# Side-chain choices for a minibinder against a sorbitol-specific IIA protein

The site on this target, the glucitol/sorbitol-specific IIA component of a phosphotransferase system from Negativicutes, mixes aromatic and aliphatic side chains with charged and polar ones. A binder has to cover the nonpolar surface without stripping water from polar groups that it cannot pair. All structures and binding effects described here are computed estimates and await experimental confirmation.

Target sequence: MIIVKYRVAFTAIGDFALQLLQTRGSLIIFDKDVPYAYENMVLSHTKGDLKEDVAPGDTVLIAEREYTVARVGADANKNLRTHGHATLLFAESDDSEELRPGEILLTGARFPRIMVGDLLEIF

Starting binder sequence: SLEDKNYTPAERELIERYRRLIARLIPRIRARIRRLARSGSGSPDGPENQRLRRLLDSAEAIAEEMKKAKYPVLGFALVNDVEELLDN

Predicted complex (target, then binder):
């Protein structure tokens, strides 16, 4: 039986969030309590309950696209539990680039195409 | 003020460094907006001008939120993102 570790729905897309995906390969997610000062930079989502730590090898589904967790930063699980906050980095393969504490490295072939209402799920 | 609990001296110094960086980015954004106004149609509604104004609003809001120091870890990443968006 596969356990769903996290399941949330995107509720808002910050004005710059998708541009940052294209230029930096990153998305910042934050739950609905995100300070308004940060709203334009992030993808906002419903509050979730992280049932088990995110770990390398986990599957992440974003708007029906599948990614594999390659590495997890030291603070990522805490931030995800506290504020639904993480920086998702997208790469075609796990490279040697250093990972900041709040970052989660995902591998997959393409950037996600996200609309309000789409799901983020972690197994 | 930076009346946060449990920030180390290193974290406080990093917060101050990023606050200074965002404060220098804001005039750069304003200058770009002014340059577009001089060189272009004179329309404040052009798509690039609208985007720069939203970026300016975000930069100013981030700078104000960082004075509170409530979410300094997110602020670090966002200041670099503002710079990336301006330079791109």
């Amino acid at each position: 039986m596969i356990i769903v570790k996290y399941r949330v729905a995107f509720t808002a897309i910050g004005d710059f969030a998708l541009q940052l995906l294209q230029t930096r390969g990153s998305l910042i997610i934050f739950d609905k309590d995100v300070p308004y000062a940060y709203e334009n930079m992030v993808l906002s989502h419903t509050k979730g309950d992280l049932k088990e730590d995110v770990a390398p090898g986990d599957t992440v589904l974003i708007a029906e696209r599948e990614y594999t967790v390659a590495r997890v930063g030291a603070d990522a699980n805490k931030n995800l539990r506290t504020h639904g906050h993480a920086t998702l980095l997208f790469a075609e393969s796990d490279d040697s680039e250093e990972l900041r504490p709040g970052e989660i490295l995902l591998t997959g072939a393409r950037f996600p195409r996200i609309m309000v209402g789409d799901l983020l799920e972690i197994f | 003020s930076l009346e946060d609990k449990n920030y180390t001296p290193a974290e406080r110094e990093l917060i101050e460094r990023y606050r200074r960086l965002i404060a220098r980015l804001i005039p750069r954004i304003r200058a770009r907006i002014r340059r577009l106004a001089r060189s272009g149609s004179g329309s404040p509604d052009g798509p690039e001008n609208q985007r720069l104004r939203r970026l300016l609003d975000s930069a100013e809001a981030i700078a104000e939120e960082m004075k509170k120091a409530k979410y300094p870890v997110l602020g670090f990443a966002l200041v670099n993102d503002v710079e990336e968006l301006l330079d791109n």

The 88-residue binder presents helix 2, helix 3 and the intervening loop to a surface that includes target Phe16, Tyr38 and Met41. Every substitution is in the binder. Each mutant is compared with its parent, the best design at that point.

## p.Ile62Tyr and p.Leu78Trp

This mutant puts aromatic rings in place of Ile62, which rests against target Tyr38, and Leu78, which meets target Tyr38 and Met41. The predicted effect is negative, and the starting design remains the parent. No reliable bound arrangement emerges. Crowding around target Tyr38 is plausible, but neither substitution can be singled out.

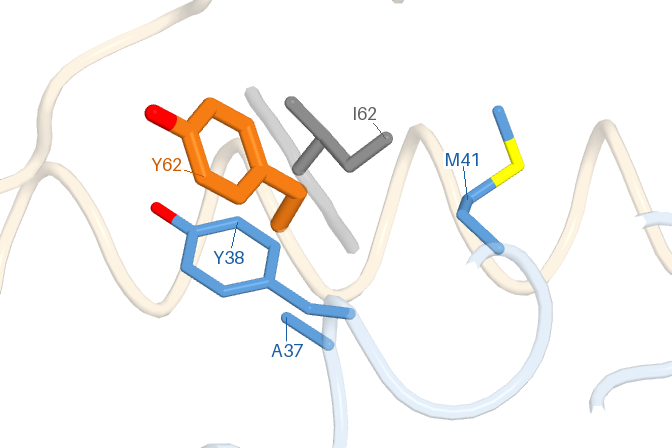
p.Ile62Tyr is overlaid on the parent's pose, with the old side chain gray, the new one orange, and target Ala37, Tyr38 and Met41 blue. In every panel, a dashed line is a polar contact in that particular model; the text follows the consensus of the predictions, so the two can differ.

## p.Ser58Asn and p.Asn88Thr

Ser58 in helix 2 hydrogen-bonds to target Asn40, while the terminal Asn88 only grazes target Gln19. Changing them to asparagine and threonine is predicted to weaken binding, so both are dropped. The mutant's placement is uncertain, although the longer amide at 58 may not fit where a hydroxyl does.

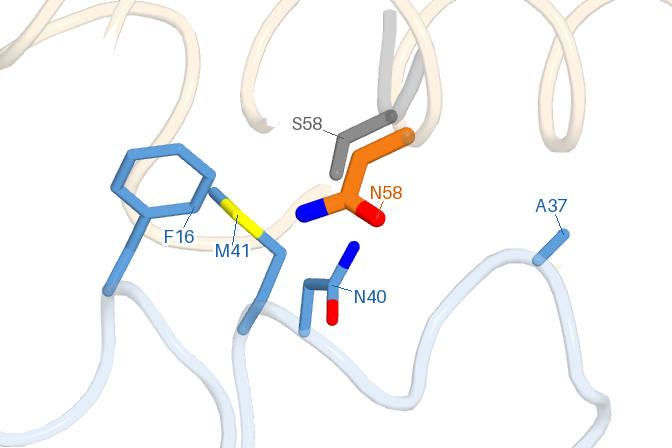
p.Ser58Asn is overlaid on the parent's pose beside target Phe16, Ala37, Asn40 and Met41.

## p.Val82Tyr and p.Leu85Trp

Two helix 3 residues grow: Val82, which brushes target Met41, and Leu85, which sits among target Phe16, Gln19, Leu20 and Met41. Predicted binding weakens and the parent stays. The new contacts cannot be assigned, but the rings may need more room than this patch offers.

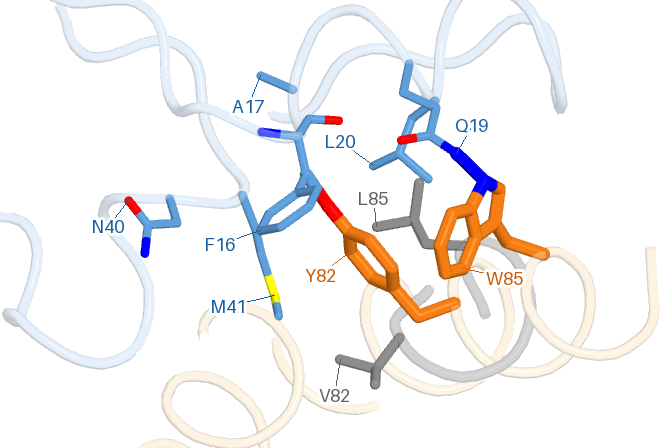
p.Val82Tyr and p.Leu85Trp appear with target Phe16, Gln19, Leu20 and Met41.

## p.Ser58Thr and p.Asn80Glu

Ser58, the partner of target Asn40, gains a methyl group, and Asn80 in helix 3, at the fringe of target Arg24 and Arg100, becomes acidic. The predicted effect is positive, and this mutant becomes the parent.

Thr58 keeps the hydrogen bond and adds packing against target Met41, while Glu80 forms a salt bridge with target Arg100. Either gain could outweigh the accompanying losses, as binder Arg51 draws away from target Phe16 and Gln19, and binder Leu74 from target Ile28.

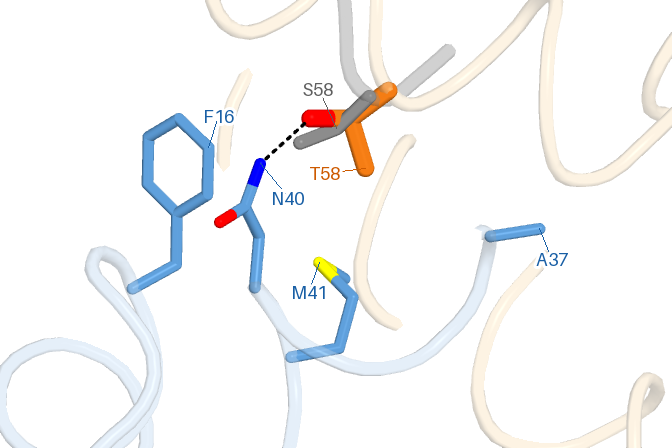
p.Ser58Thr is shown with target Phe16, Ala37, Asn40 and Met41.

## p.Leu78Ala

Leu78, now lying against target Ile28, Tyr38 and Met41, is cut back to alanine. This is predicted to weaken binding greatly, and leucine is retained. No dependable pose is obtained. In this parent, the larger side chain probably supplies packing that the rest of the interface cannot replace.

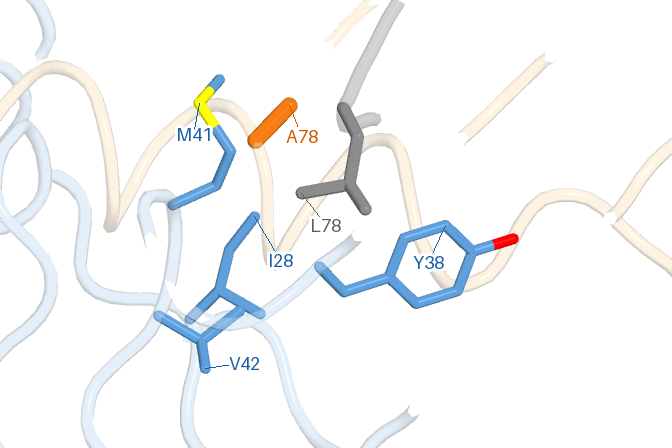
p.Leu78Ala is overlaid on the parent's pose near target Ile28, Tyr38, Met41 and Val42.

## p.Glu65Gln and p.Glu80Val

Both substitutions remove a negative charge. Glu65 in helix 2 lies along target Pro35, Ala37 and Tyr38, and Glu80 pairs with target Arg100. With a strongly negative predicted effect, the mutant is set aside. Its geometry is unresolved. Valine cannot form the salt bridge, which is a likely cost, though Gln65 may contribute.

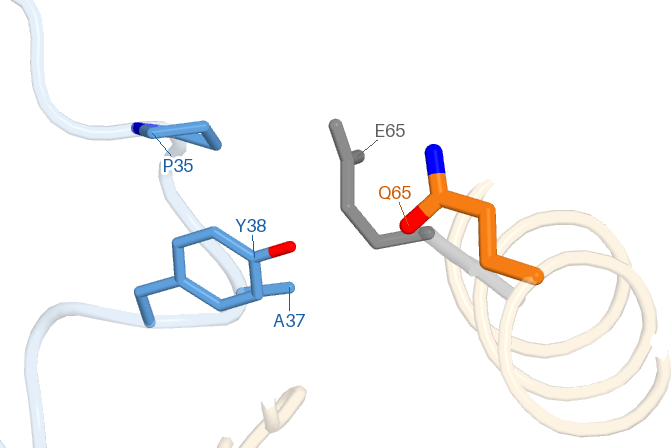
p.Glu65Gln is shown beside target Pro35, Ala37 and Tyr38.

## p.Glu65Met and p.Asp81Leu

Nonpolar residues replace Glu65, next to target Pro35, Ala37 and Tyr38, and Asp81 in helix 3, which touches target Leu20 and forms a salt bridge with target Arg24. Predicted binding is essentially unchanged, and the parent is kept.

The binder shifts, leaving Met65 against target Tyr38 and Leu81 against target Phe16, Gln19 and Met41. Binder Lys5 pairs with target Asp75, but binder Tyr71 and Leu74 lose some packing. The gains and losses appear to cancel.

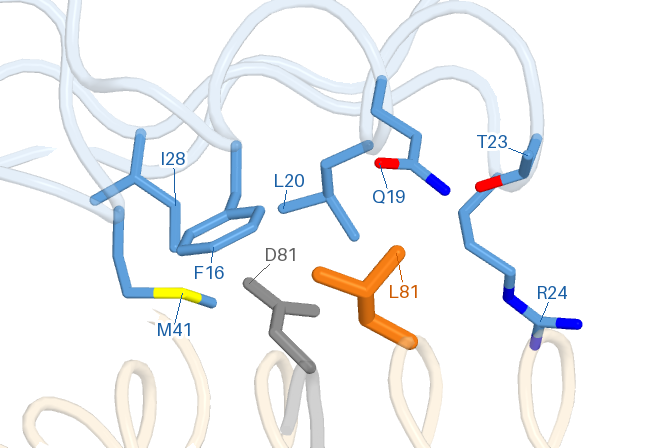
p.Asp81Leu appears with target Phe16, Gln19, Leu20, Arg24 and Met41.

## p.Leu55Trp

Leu55 in helix 2 leans on target Phe16. Enlarging it to tryptophan has a large negative predicted effect and is not carried forward. The complex cannot be modelled with confidence, but the rigid indole may be too bulky to let the helix settle.

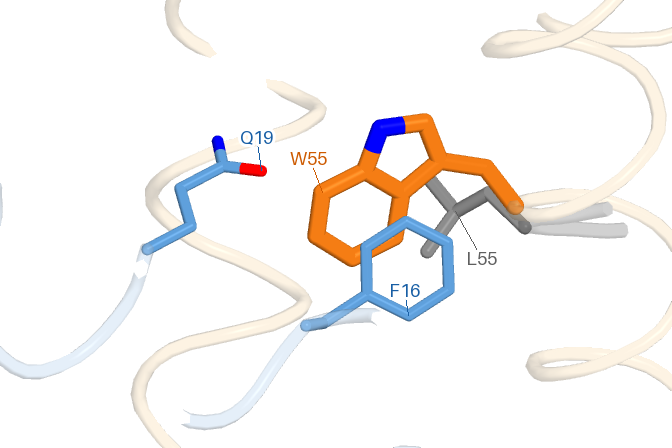
p.Leu55Trp is shown with target Phe16 and Gln19.

## p.Leu74Ser

Serine replaces Leu74, an early helix 3 residue nestled against target Phe30, His83 and His85. Binding is predicted to weaken sharply, so the parent stands. There is no trustworthy pose to inspect, but a small hydroxyl side chain would probably cover these rings poorly.

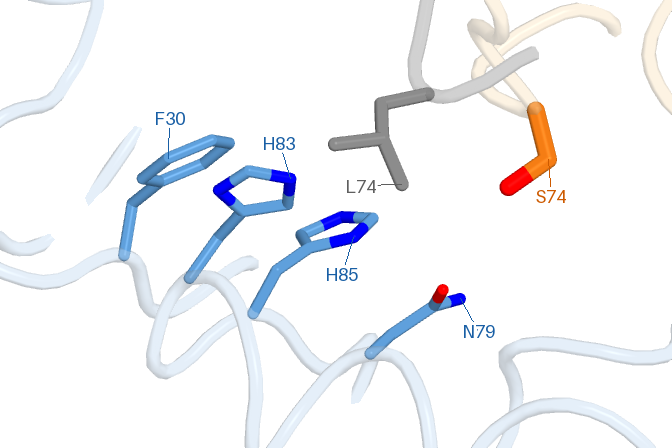
p.Leu74Ser is overlaid on the parent's pose near target Phe30, Asn79, His83 and His85.

## p.Leu55Gly and p.Glu65Ala

Helix 2 is trimmed at Leu55, which contacts target Phe16, and at Glu65, which contacts target Pro35, Ala37 and Tyr38. The predicted effect is strongly negative, and neither change is kept. The binder finds no well-defined position. Lost packing at either site could be responsible, as could glycine's tendency to loosen a helix.

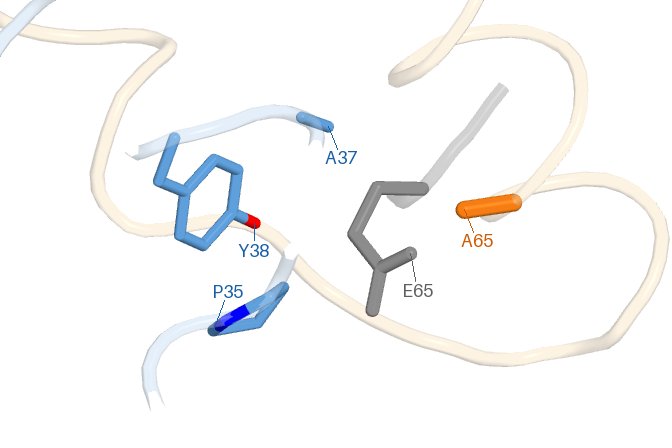
p.Glu65Ala is overlaid on the parent's pose beside target Pro35, Ala37 and Tyr38.

## p.Ala77Lys and p.Asp81Ile

Ala77 in helix 3, only just reaching target Ile28 and Thr87, becomes lysine. Asp81, against target Leu20 and Arg24, becomes isoleucine. Together they are predicted to weaken binding and are discarded.

Lys77 lies across target Ile28 and Thr87 and pairs with target Glu103, but it also approaches the like-charged target Arg100. Ile81 meets target Leu20 and Met41, while binder Leu85 loses those same partners. Charge repulsion or competition for the nonpolar patch may outweigh the added contacts.

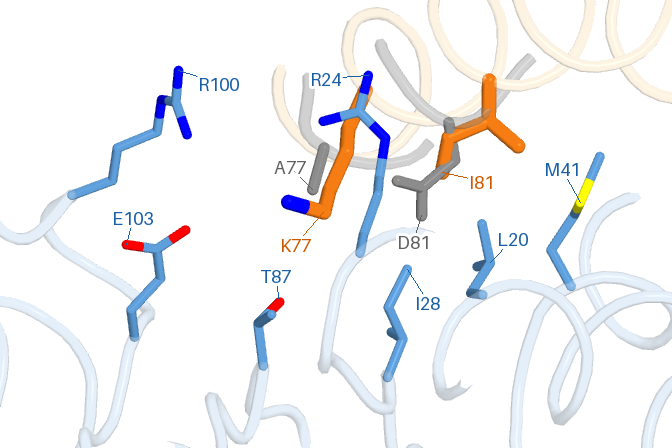
p.Ala77Lys and p.Asp81Ile appear with target Leu20, Ile28, Met41, Thr87, Arg100 and Glu103.

## p.Glu80Trp and p.Leu85Val

Tryptophan replaces Glu80, the partner of target Arg100, and valine shortens Leu85, which touches target Phe16, Gln19, Leu20 and Met41. Predicted binding is much weaker, leaving the parent in place. Without a credible pose, the loss of the salt bridge and the shorter nonpolar reach both remain possible causes.

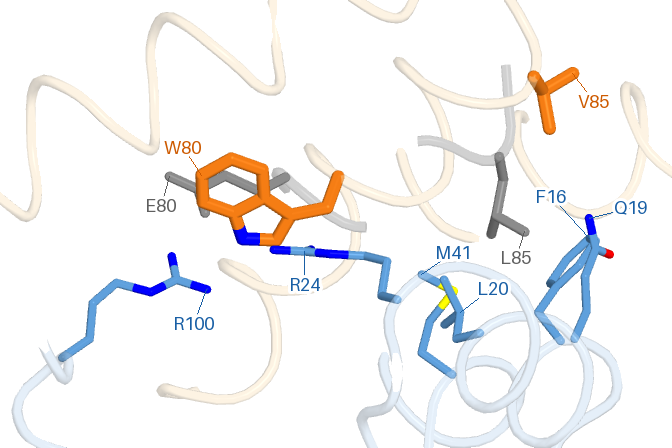
p.Glu80Trp and p.Leu85Val are overlaid on the parent's pose near target Phe16, Leu20, Arg24 and Arg100.

## p.Asp81Gly

This substitution removes the side chain of Asp81, which rests on target Leu20 and pairs with target Arg24. It is predicted to strengthen binding greatly, and the mutant becomes the parent.

Gly81 makes only glancing contact with target Leu20, Arg24 and Met41. Nearby, binder Ala77 settles against target Ile28, and binder Glu80 packs against target Arg100, though it also nears the acidic target Glu103. Glycine may let helix 3 seat better while avoiding the cost of partly burying a carboxylate. Size seems to matter, since the leucine and isoleucine mutants also remove the charge yet bring no gain, although each carries another substitution.

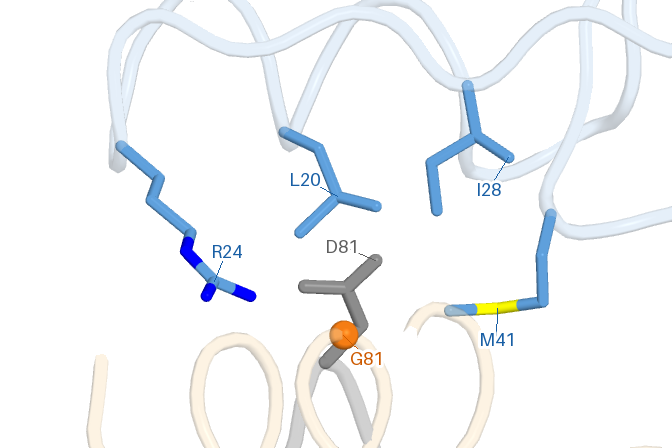
p.Asp81Gly is shown with target Leu20, Arg24, Ile28 and Met41.

## p.Asn88Leu

The terminal Asn88, which in this parent skims target Thr23, becomes leucine. The predicted effect is negative, so asparagine stays. Leu88 does pack against target Gln19 and Thr23, and the contacts do not explain the decline.

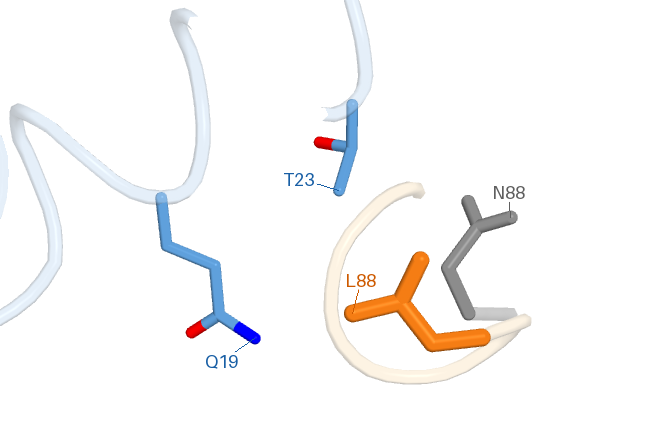
p.Asn88Leu is shown beside target Gln19 and Thr23.

## p.Val73Asn

Val73, early in helix 3, has no consistent target partner in this parent. Asparagine here has a neutral predicted effect and is not adopted. Asn73 hydrogen-bonds to target Asp75 and Asn79 and touches target Gly102, while neighboring contacts rearrange. The new bonds may simply repay the cost of taking these polar groups out of water.

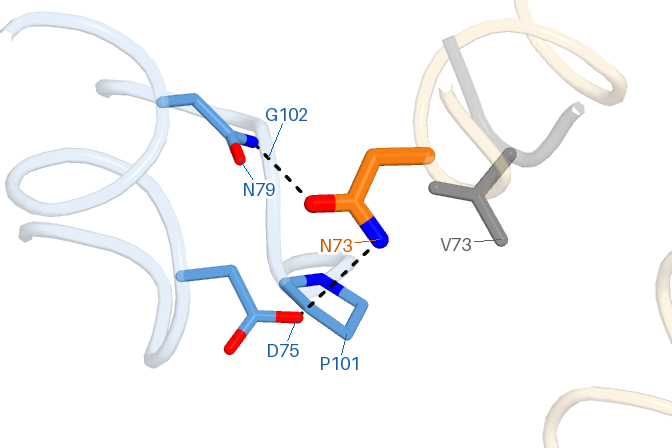
p.Val73Asn appears with target Asp75, Asn79, Pro101 and Gly102, with the parent overlaid on the mutant's pose.

## p.Leu55Trp and p.Ala61Leu

Helix 2 gains bulk at Leu55, on target Phe16, and at Ala61, on target Ala37. The pair is predicted to weaken binding severely and is dropped. No convincing complex emerges. Tryptophan is the likelier cause, given its effect alone in an earlier parent.

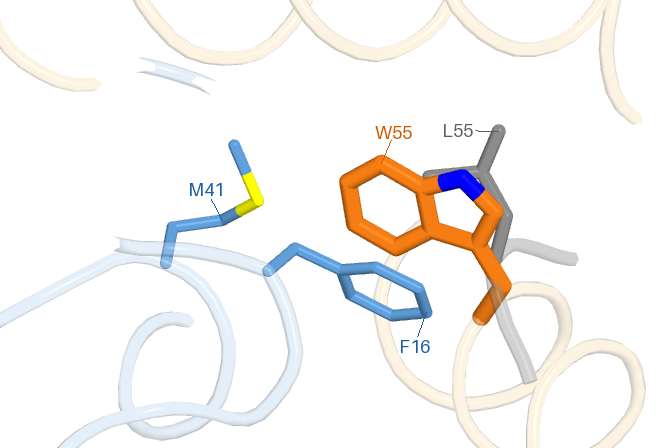
p.Leu55Trp is shown with target Phe16 and Met41.

## p.Arg51Phe and p.Leu78Ala

Phenylalanine replaces Arg51, a helix 2 residue in marginal contact with target Phe16 and Gln19. Alanine replaces Leu78, which lies on target Tyr38 and Met41. The combination is predicted to strengthen binding, and both substitutions pass into the new parent.

Phe51 packs against target Phe16, and Ala78 still reaches target Tyr38 and Met41. Binder Thr58 gains contact with target Phe16 as binder Arg54 loses it, and binder Tyr71 picks up target Phe30 and Pro35. Because p.Leu78Ala alone is strongly unfavorable in an earlier parent, its effect appears to depend on context. Phe51, Gly81 or both may permit a fit that suits the smaller residue.

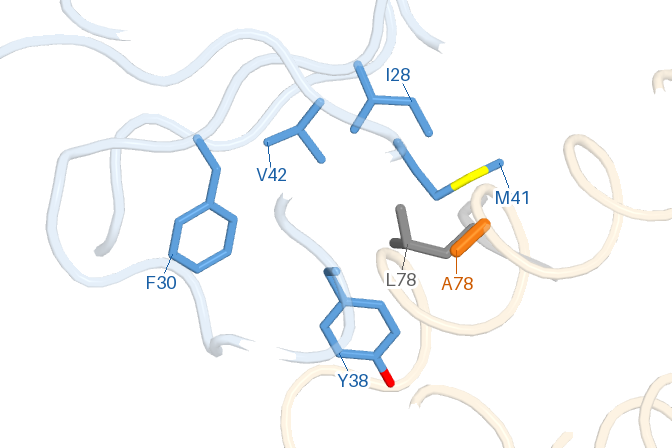
p.Leu78Ala appears with target Ile28, Phe30, Tyr38, Met41 and Val42.

## p.Tyr71Gly

Tyr71, in the loop between the binding helices, covers target Phe30, Pro35 and His83. Reducing it to glycine has a negative predicted effect, and tyrosine is retained. Gly71 makes no lasting contact, and binder Leu74 loses its backbone hydrogen bond to target His85. The ring probably provides packing and also steadies the loop.

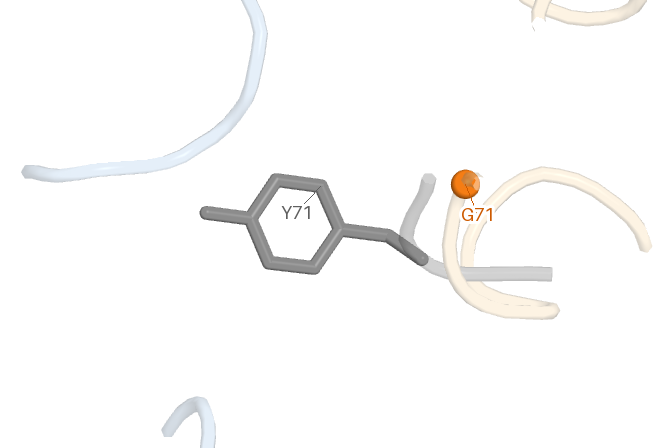
p.Tyr71Gly is shown with the parent overlaid on the mutant's pose and no target residue near enough to draw.

## p.Ala61Leu

Ala61, which touches target Ala37, now becomes leucine on its own. Predicted binding stays about level, and the parent is kept. Leu61 reaches target Tyr36 as well as Ala37, a gain perhaps offset by loss of the backbone hydrogen bond between binder Leu74 and target His85. This tolerance further implicates Trp55 in the earlier pair.

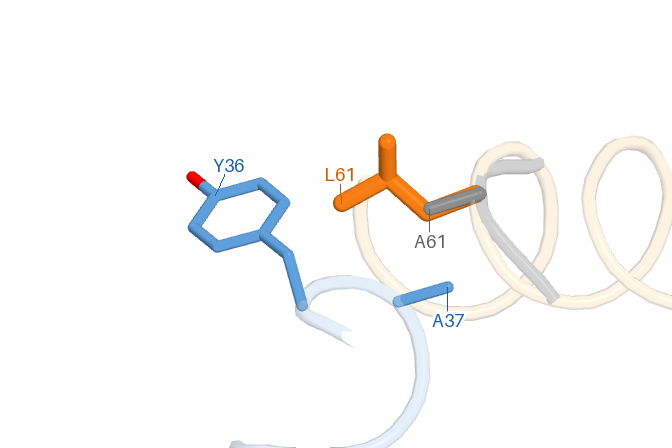
p.Ala61Leu is shown beside target Tyr36 and Ala37.

## The design with p.Arg51Phe, p.Ser58Thr, p.Leu78Ala, p.Asn80Glu and p.Asp81Gly

The best design overall carries these five substitutions. It is predicted to bind far more strongly than the starting design, and its interface is modelled with confidence.

Final binder sequence: SLEDKNYTPAERELIERYRRLIARLIPRIRARIRRLARSGSGSPDGPENQFLRRLLDTAEAIAEEMKKAKYPVLGFAAVEGVEELLDN

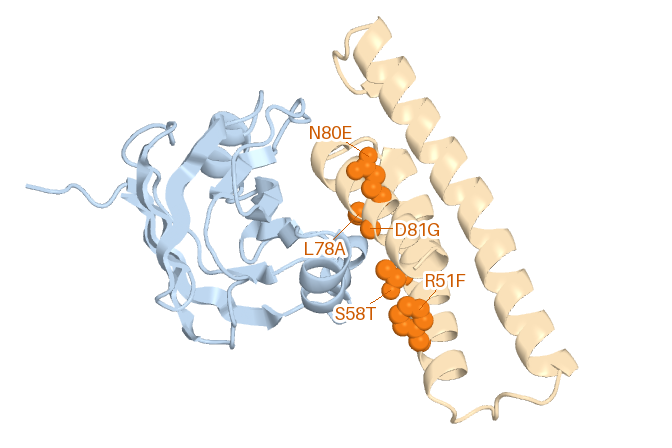
The whole final complex shows the target in pale blue, the binder in pale orange and the side chains that differ from the start as orange spheres.

## What this target wants from a binder

The predictions favor closely fitted nonpolar contacts around the target's aromatic residues. Binder Phe51, Leu55, Thr58 and Leu85 gather around target Phe16, while binder Ile62, Glu65, Leu74 and Ala78 meet target Tyr38. Beside target Phe30 and the nearby histidines, single substitutions support keeping an aromatic ring at binder position 71 and leucine at 74.

The favored polar groups are a hydroxyl at binder position 58 for target Asn40 and an acid at 80, which in the final model pairs with target Arg24 and Arg100. Thr58 and Glu80 enter together, so their separate worth is unknown. The clearest individual gain comes from glycine at 81, even at the price of a salt bridge.

The predictions argue against tryptophan at binder position 55, serine at 74, glycine at 71 and leucine at 88. Less directly, paired substitutions discourage resizing binder Leu85 or making position 80 nonpolar. Extra contacts at 61 and 73 bring no predicted benefit, and alanine at 78 is supported only alongside Phe51 and Gly81.